Our starting design was a 116-residue nanobody, modelled against a largely helical patch on an Aquimarina protein of the "sensors of blue-light using FAD" family.

Target: MFLTICYISNASEKLTDQDIETLLLDAKVFNNQNNISGILIYSDFTFFQVIEGEYNIIKSLFERIEQDYRHYNILKILEIKSEKKEYHKYNTNFITHNKKKANQELLKVIENNQHIFSQKLHNFIVYQSKSLMSIY

Starting nanobody: QVQLQESGGGLVQAGGSLRLSCAASGNTFGINLMGWYRQAPGKEREFVAGIYREKIFYADSVKGRFTISRDNAKNTVYLQMNSLKPEDTAVYYCAAMKRFEYFRYWGQGTQVTVSS

Modelled complex:
């Protein structure tokens, strides 16, 4: 039994770009070492993450993510159970603070990583998030 | 493995002060985040105060009353709690995270009880 969770959150304003880069690298290393697939994107004080893996591992990981004081206003957009894992690796992206360019780069990253997102999940994420719809 | 040991809890009258300590031992290389959480009976664990790299964080409910600090030489963080209220009664847990990990290290907790 596999679980996919997608959430959006606000990064603490105290975090510098270097703090964010450190956080992204730490997540990438940990998730790939623990057979957790997905993507973590930071843009303009916003985190967007998809995590997929074994059900109990993902449930436990999301609880830890919810307790992390480096972000707040965590909104779970999607939680889906499946019999088959769709994704095999975990990636991170840091998109610049230029708000207009950052929105374009975020959408491009999502589109270029459709092998991580099923078309249905991708369309749902784009529809549910203002930052993913280039409104941001 | 990292082991975290809290100390300094106890019973105190409202308006009083306590100082909690959390000492990290074992394989402490790479710890870049330490903090305090608390859990009152029947409630979820909540964030109190933390240090990530060089940045200090406080929950709104304790800002101005609690002060977090650390002694890098001893791998120890402190929580100075002033102007304590009955609502501050909880088990206080120390937490830590190393580079390339999520929150995995928790202390056993120390009871803080604030009487009216």
């Amino acid at each position: 039994m596999f679980l996919t969770i997608c959430y959006i959150s606000n990064a603490s304003e105290k975090l510098t770009d270097q703090d964010i880069e450190t956080l992204l690298l730490d997540a990438k290393v940990f998730n790939n070492q623990n057979n957790i697939s997905g993507i973590l994107i930071y843009s303009d004080f916003t985190f967007f993450q998809v995590i997929e893996g074994e059900y109990n591992i993902i449930k436990s990981l999301f609880e830890r993510i919810e307790q992390d004081y480096r972000h707040y206003n965590i909104l779970k957009i999607l939680e889906i159970k499946s019999e088959k894992k769709e994704y095999h690796k975990y990636n991170t992206n840091f998109i610049t603070h230029n708000k207009k360019k950052a929105n374009q780069e975020l959408l491009k990253v999502i589109e270029n990583n459709q092998h991580i997102f099923s078309q249905k999940l991708h369309n749902f994420i784009v529809y549910q998030s203002k930052s993913l719809m280039s409104i941001y | 493995q990292v082991q975290l040991q809290e100390s300094g809890g106890g019973l105190v009258q409202a308006g009083g002060s306590l100082r909690l300590s959390c000492a990290a031992s074992g394989n402490t290389f790479g710890i870049n985040l330490m903090g305090w959480y608390r859990q009152a009976p029947g409630k979820e664990r909540e964030f109190v105060a933390g240090i990530y790299r060089e940045k200090i964080f406080y929950a709104d409910s304790v800002k101005g009353r609690f002060t977090i600090s650390r002694d890098n030489a001893k791998n120890t963080v402190y929580l100075q709690m002033n102007s304590l209220k009955p609502e501050d009664t909880a088990v206080y847990y120390c937490a830590a995270m190393k580079r390339f990990e999520y929150f995995r290290y928790w202390g056993q907790g120390t009871q803080v009880t604030v009487s009216s």

Every structure and binding effect here was predicted by computer, not measured. Numbering runs sequentially along each chain, without an antibody scheme.

The nanobody's CDR1 and nearby framework gathered around target Q67, Y69 and R70. CDR2 covered target K14 and L15 and formed salt bridges with D19. CDR3 lay along the target helix from T22 to F30 and reached across to L61 and I65. Each round changed the running best, initially this design.

## Round 1

We began with R53->K + F103->H. R53 had formed a salt bridge with target D19, while F103 only grazed target R64, Q67 and D68. The variant was predicted to bind far worse. It had no reliable pose, and the two effects could not be separated.

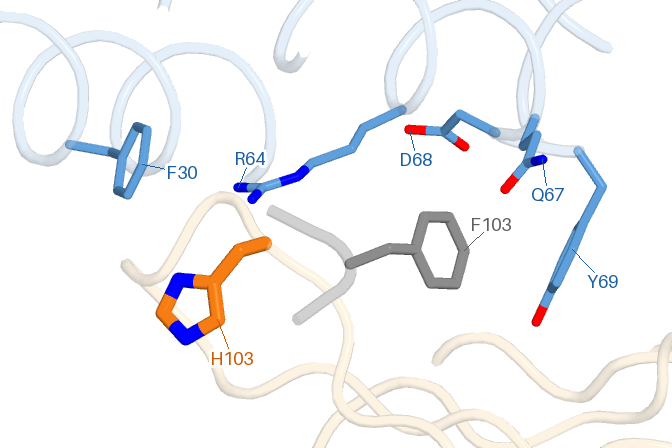
F103->H overlaid on the earlier pose near target R64, Q67 and D68, with the old side chain gray, the new one orange and target residues blue. The close-ups each come from a single predicted structure, whose polar contacts are dashed; the discussion ignores those that don't recur across predictions.

## Round 2

Next came F100->V + Y102->N. F100 had rested on target L25, D26 and V29, and Y102 on target F30, L61 and I65. The pair was predicted to impair binding severely. No convincing placement emerged, perhaps because both replacements had less reach.

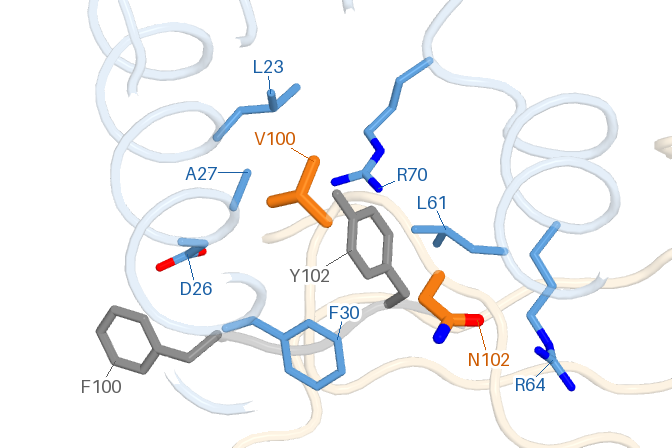
F100->V + Y102->N near target D26, F30 and L61.

## Round 3

Y52->R replaced a CDR2 tyrosine that lay against target L15, D19 and R70, hydrogen-bonding to the last. Predicted binding was much worse, and the pose uncertain. Arginine probably suffered from losing the ring and bringing positive charge beside target R70.

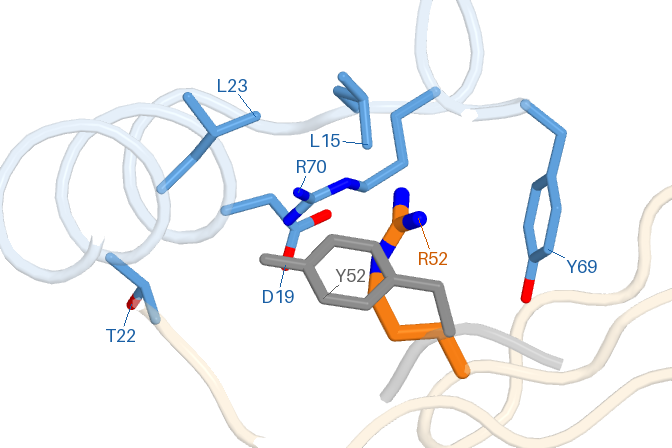
Y52->R on the earlier pose, near target L15, D19 and R70.

## Round 4

Y102->H put a smaller ring where tyrosine had met target F30, L61 and I65. It was predicted to bind far worse. With no dependable pose to inspect, we could infer only that being aromatic was not enough.

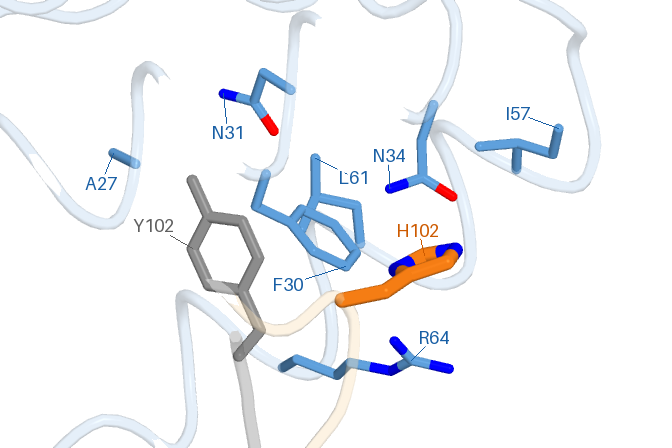
Y102->H on the earlier pose, near target A27, F30 and L61.

## Round 5

Y52->W + F100->G enlarged the ring beside target L15, D19 and R70 and removed the one beside target L25, D26 and V29. Together they were predicted to impair binding greatly. The placement was unresolved; crowding, lost packing or both could have been responsible.

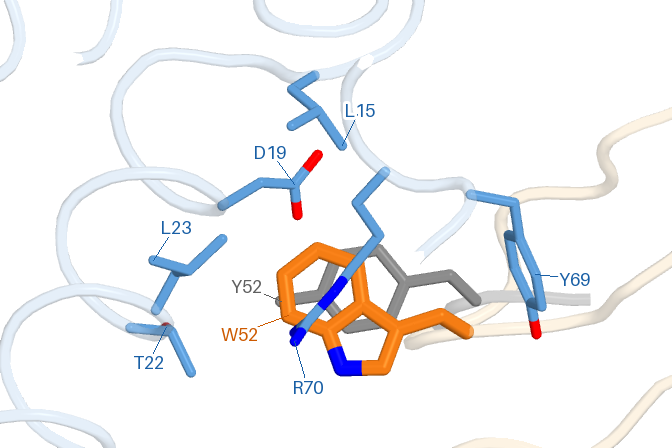
Y52->W among target L15, D19 and R70.

## Round 6

With Y102->R, a long, charged side chain replaced the ring touching target F30, L61 and I65. The nanobody was predicted to bind much worse and found no clear pose. A full charge may have been costly among those nonpolar neighbours.

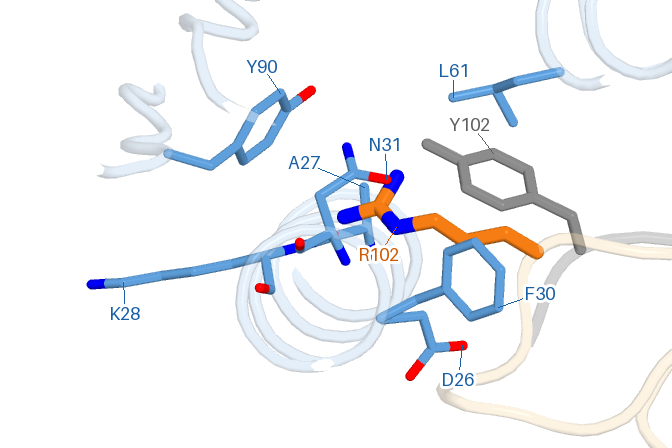
Y102->R on the earlier pose, near target A27, F30 and L61.

## Round 7

Y52->D swapped the tyrosine against target L15, D19 and R70 for a short acid. This was predicted to impair binding heavily, leaving the pose in doubt. Since both charges had now fared poorly here, losing tyrosine's fit seemed the likelier cause.

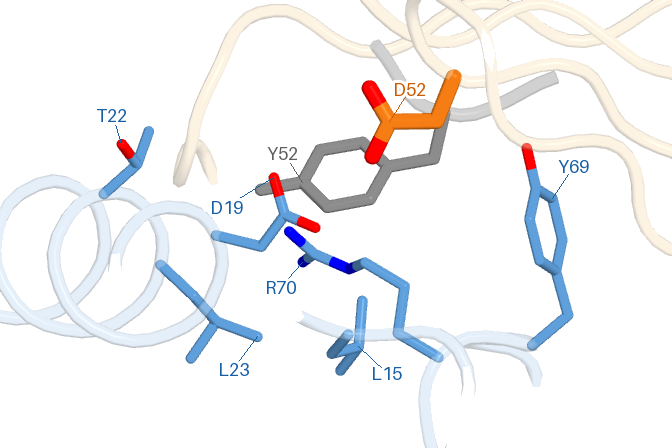
Y52->D on the earlier pose, beside target D19 and R70.

## Round 8

In CDR1, L33->V shortened the leucine resting on target Y69 and R70. The prediction was far worse binding, without a trustworthy pose. Valine, though still hydrophobic, may have had an unsuitable shape for that surface.

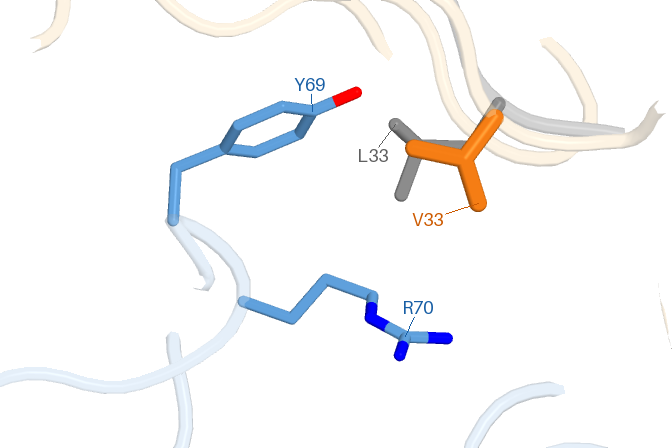
L33->V beside target Y69 and R70.

## Round 9

M97->G removed a side chain that only brushed target R70. The variant was predicted to bind much worse and could not be placed reliably. That faint contact did not explain the loss; glycine may have loosened CDR3.

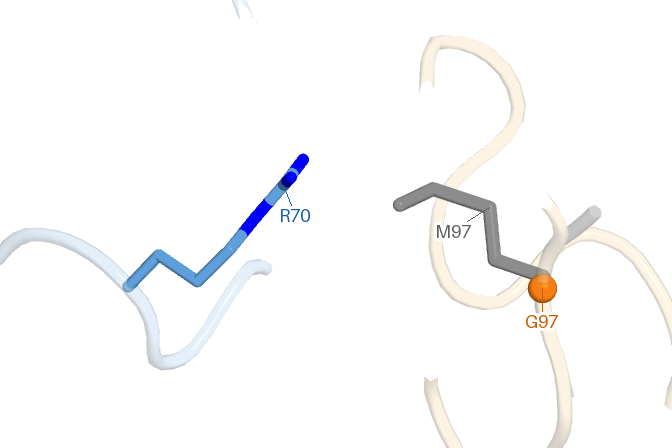
M97->G on the earlier pose, near target R70.

## Round 10

L33->F + G50->D added bulk where L33 had leaned on target Y69 and R70, and charge where G50 had skimmed target Y69. Binding was predicted to be far worse. No pose stood out, and either change might have crowded that target tyrosine.

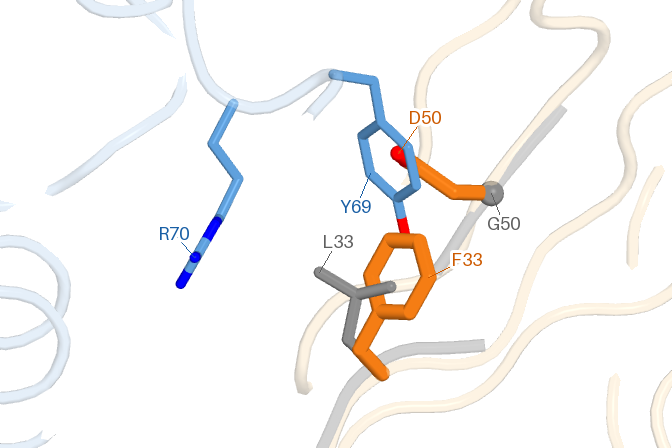
L33->F + G50->D on the earlier pose, around target Y69 and R70.

## Round 11

Still on the starting design, Y102->Q put a neutral amide in place of the ring against target F30, L61 and I65. It was predicted to improve binding and became the running best.

Q102 lay against target A27 and F30, and its backbone hydrogen-bonded to target R64. Elsewhere, binder Y52 lost its hydrogen bond to target R70, and binder K55 its packing against target K14. Glutamine plausibly combined reach, flexibility and neutrality in a way that asparagine, histidine and arginine could not.

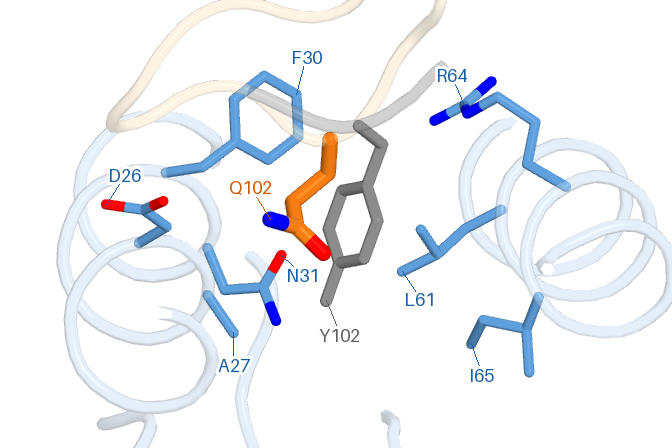
Y102->Q among target A27, F30 and R64.

## Round 12

I56->E + Q102->M changed a residue that grazed target K14, along with the glutamine contacting target A27, F30 and R64. This design was predicted to bind worse than the running best.

E56 gained a backbone hydrogen bond to target K14, but M102 kept only target F30. Binder R104 also lost a salt bridge that the running best made with target D68. Glutamine's polar end may have helped seat the loop, though neither change was tested alone.

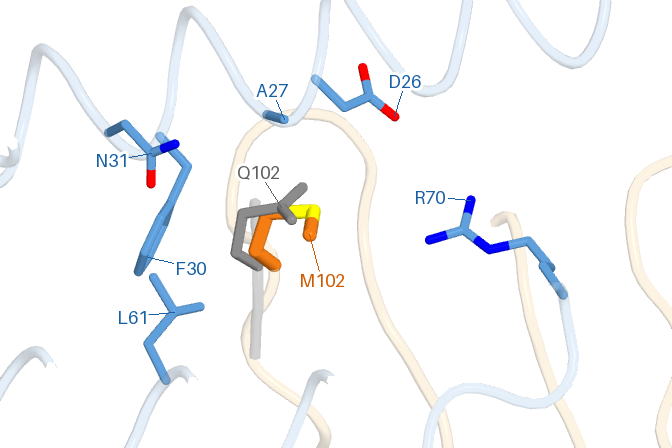
Q102->M near target A27, F30 and L61.

## Round 13

Then came M34->P + F100->M. M34's backbone had hydrogen-bonded to target Y69; F100 had covered target L25, D26 and V29, with a backbone hydrogen bond to that aspartate. The changes were predicted to impair binding sharply.

P34 kept its bond, whereas M100 retained only target V29. That suggested the missing ring mattered, although proline could have contributed.

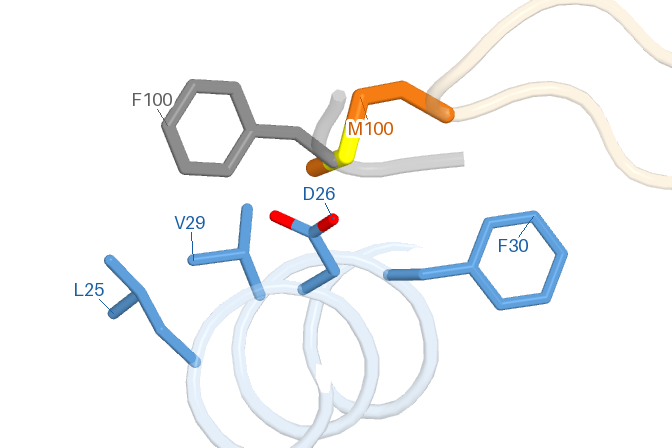
F100->M beside target L25, D26 and V29.

## Round 14

F100->G, now alone, removed the ring lying across target L25, D26 and V29. Predicted binding was far worse.

G100 merely brushed target D26 and F30, its backbone hydrogen bond was gone, and neighbouring binder R99 stopped packing against target T22. Phenylalanine probably anchored this stretch of CDR3, which would also fit the valine and methionine variants.

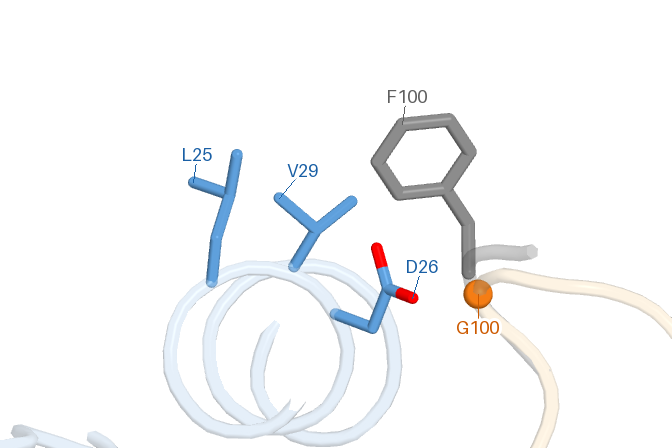
F100->G beside target L25, D26 and V29.

## Round 15

I56->E + E101->I altered two residues in marginal contact with target K14 and F30, respectively. The result was predicted to bind much worse. It had no credible pose, and the original contacts offered no explanation.

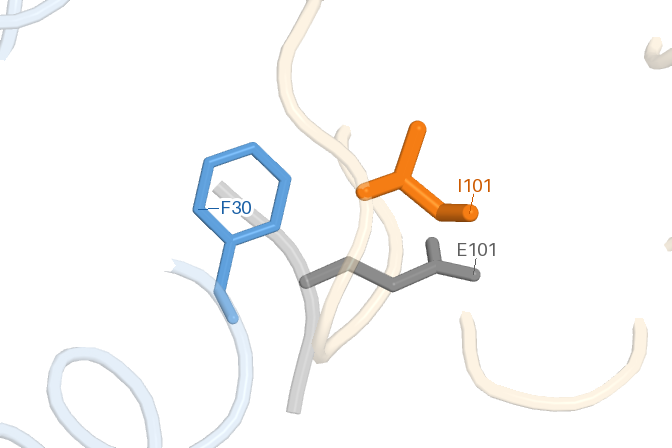
E101->I near target F30.

## Round 16

M97->W placed a large ring where methionine had scarcely reached target R70. It was predicted to impair binding severely.

W97 did pack against target R64 and Y69, but binder Y52 lost its hydrogen bond to the target D19 backbone, and binder R53 lost packing with target D19 and a hydrogen bond to target T22. The bulk may have shifted CDR2. Taken with glycine's result, this suggested that an intermediate size fitted best.

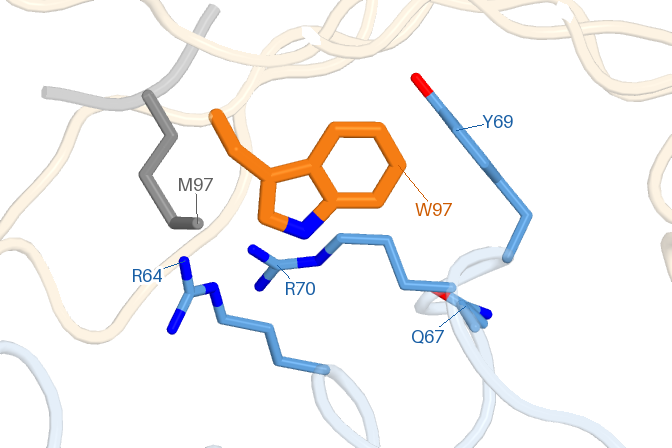
M97->W among target R64, Y69 and R70.

## Round 17

F103->Q replaced a ring that, in the running best, sat against target F30 and R64. The nanobody was predicted to bind far worse, with no well-defined pose. A large nonpolar face probably mattered here, consistent with the earlier variant containing histidine.

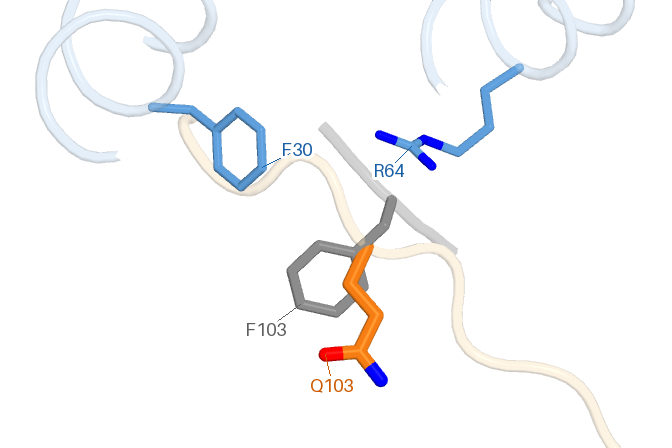
F103->Q on the earlier pose, near target F30 and R64.

## Round 18

K55->A + R104->Y removed the salt bridges from K55 to target D19 and from R104 to target D68. The pair was predicted to bind better and was carried forward.

A55 nestled against target K14, and Y104 against target R64, which binder F103 no longer packed against. Binder Y52 gained a hydrogen bond to the target L23 backbone, and binder F57 spread onto target L15 and R70. Both changes removed a positive charge near a positive target residue, so reduced repulsion may have helped, but neither could be credited alone.

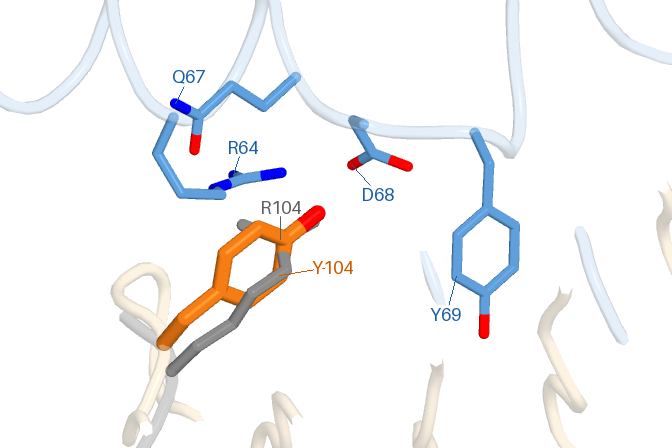
R104->Y near target R64, Q67 and D68.

## What the predictions favor

The overall best carried K55->A + Y102->Q + R104->Y. It had a confidently modelled interface and was predicted to bind far better than the start.

Final nanobody: QVQLQESGGGLVQAGGSLRLSCAASGNTFGINLMGWYRQAPGKEREFVAGIYREAIFYADSVKGRFTISRDNAKNTVYLQMNSLKPEDTAVYYCAAMKRFEQFYYWGQGTQVTVSS

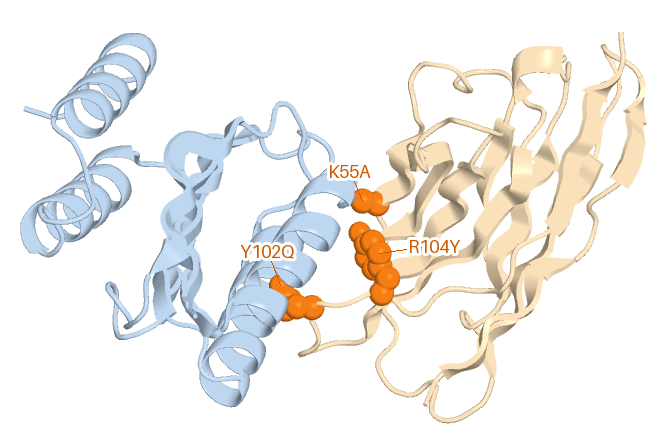
The final complex, with the target pale blue, the binder pale orange and K55->A + Y102->Q + R104->Y as orange spheres.

So what does this target want? The predictions favor aromatic anchors on the binder: Y52 against target L15, D19 and R70; F100 across target L25, D26 and V29; and F103 against target F30, S60 and L61. Around target Y69, they keep binder L33, F47 and F57, with backbone hydrogen bonds from binder M34 and I51.

Binder R53 and R99 supply positive charge opposite target D19 and D26. Near target K14 and R64, the predictions lean toward neutral binder side chains: A55 and Y104 as a pair, a flexible glutamine at 102 and a medium-sized methionine at 97.

They disfavor charge at binder positions 52 and 102, histidine at 102, stripping the aromatic anchors, shortening L33 and extremes of size at 97. Finally, they favor judging the whole interface, since a residue can gain contacts while predicted binding gets worse.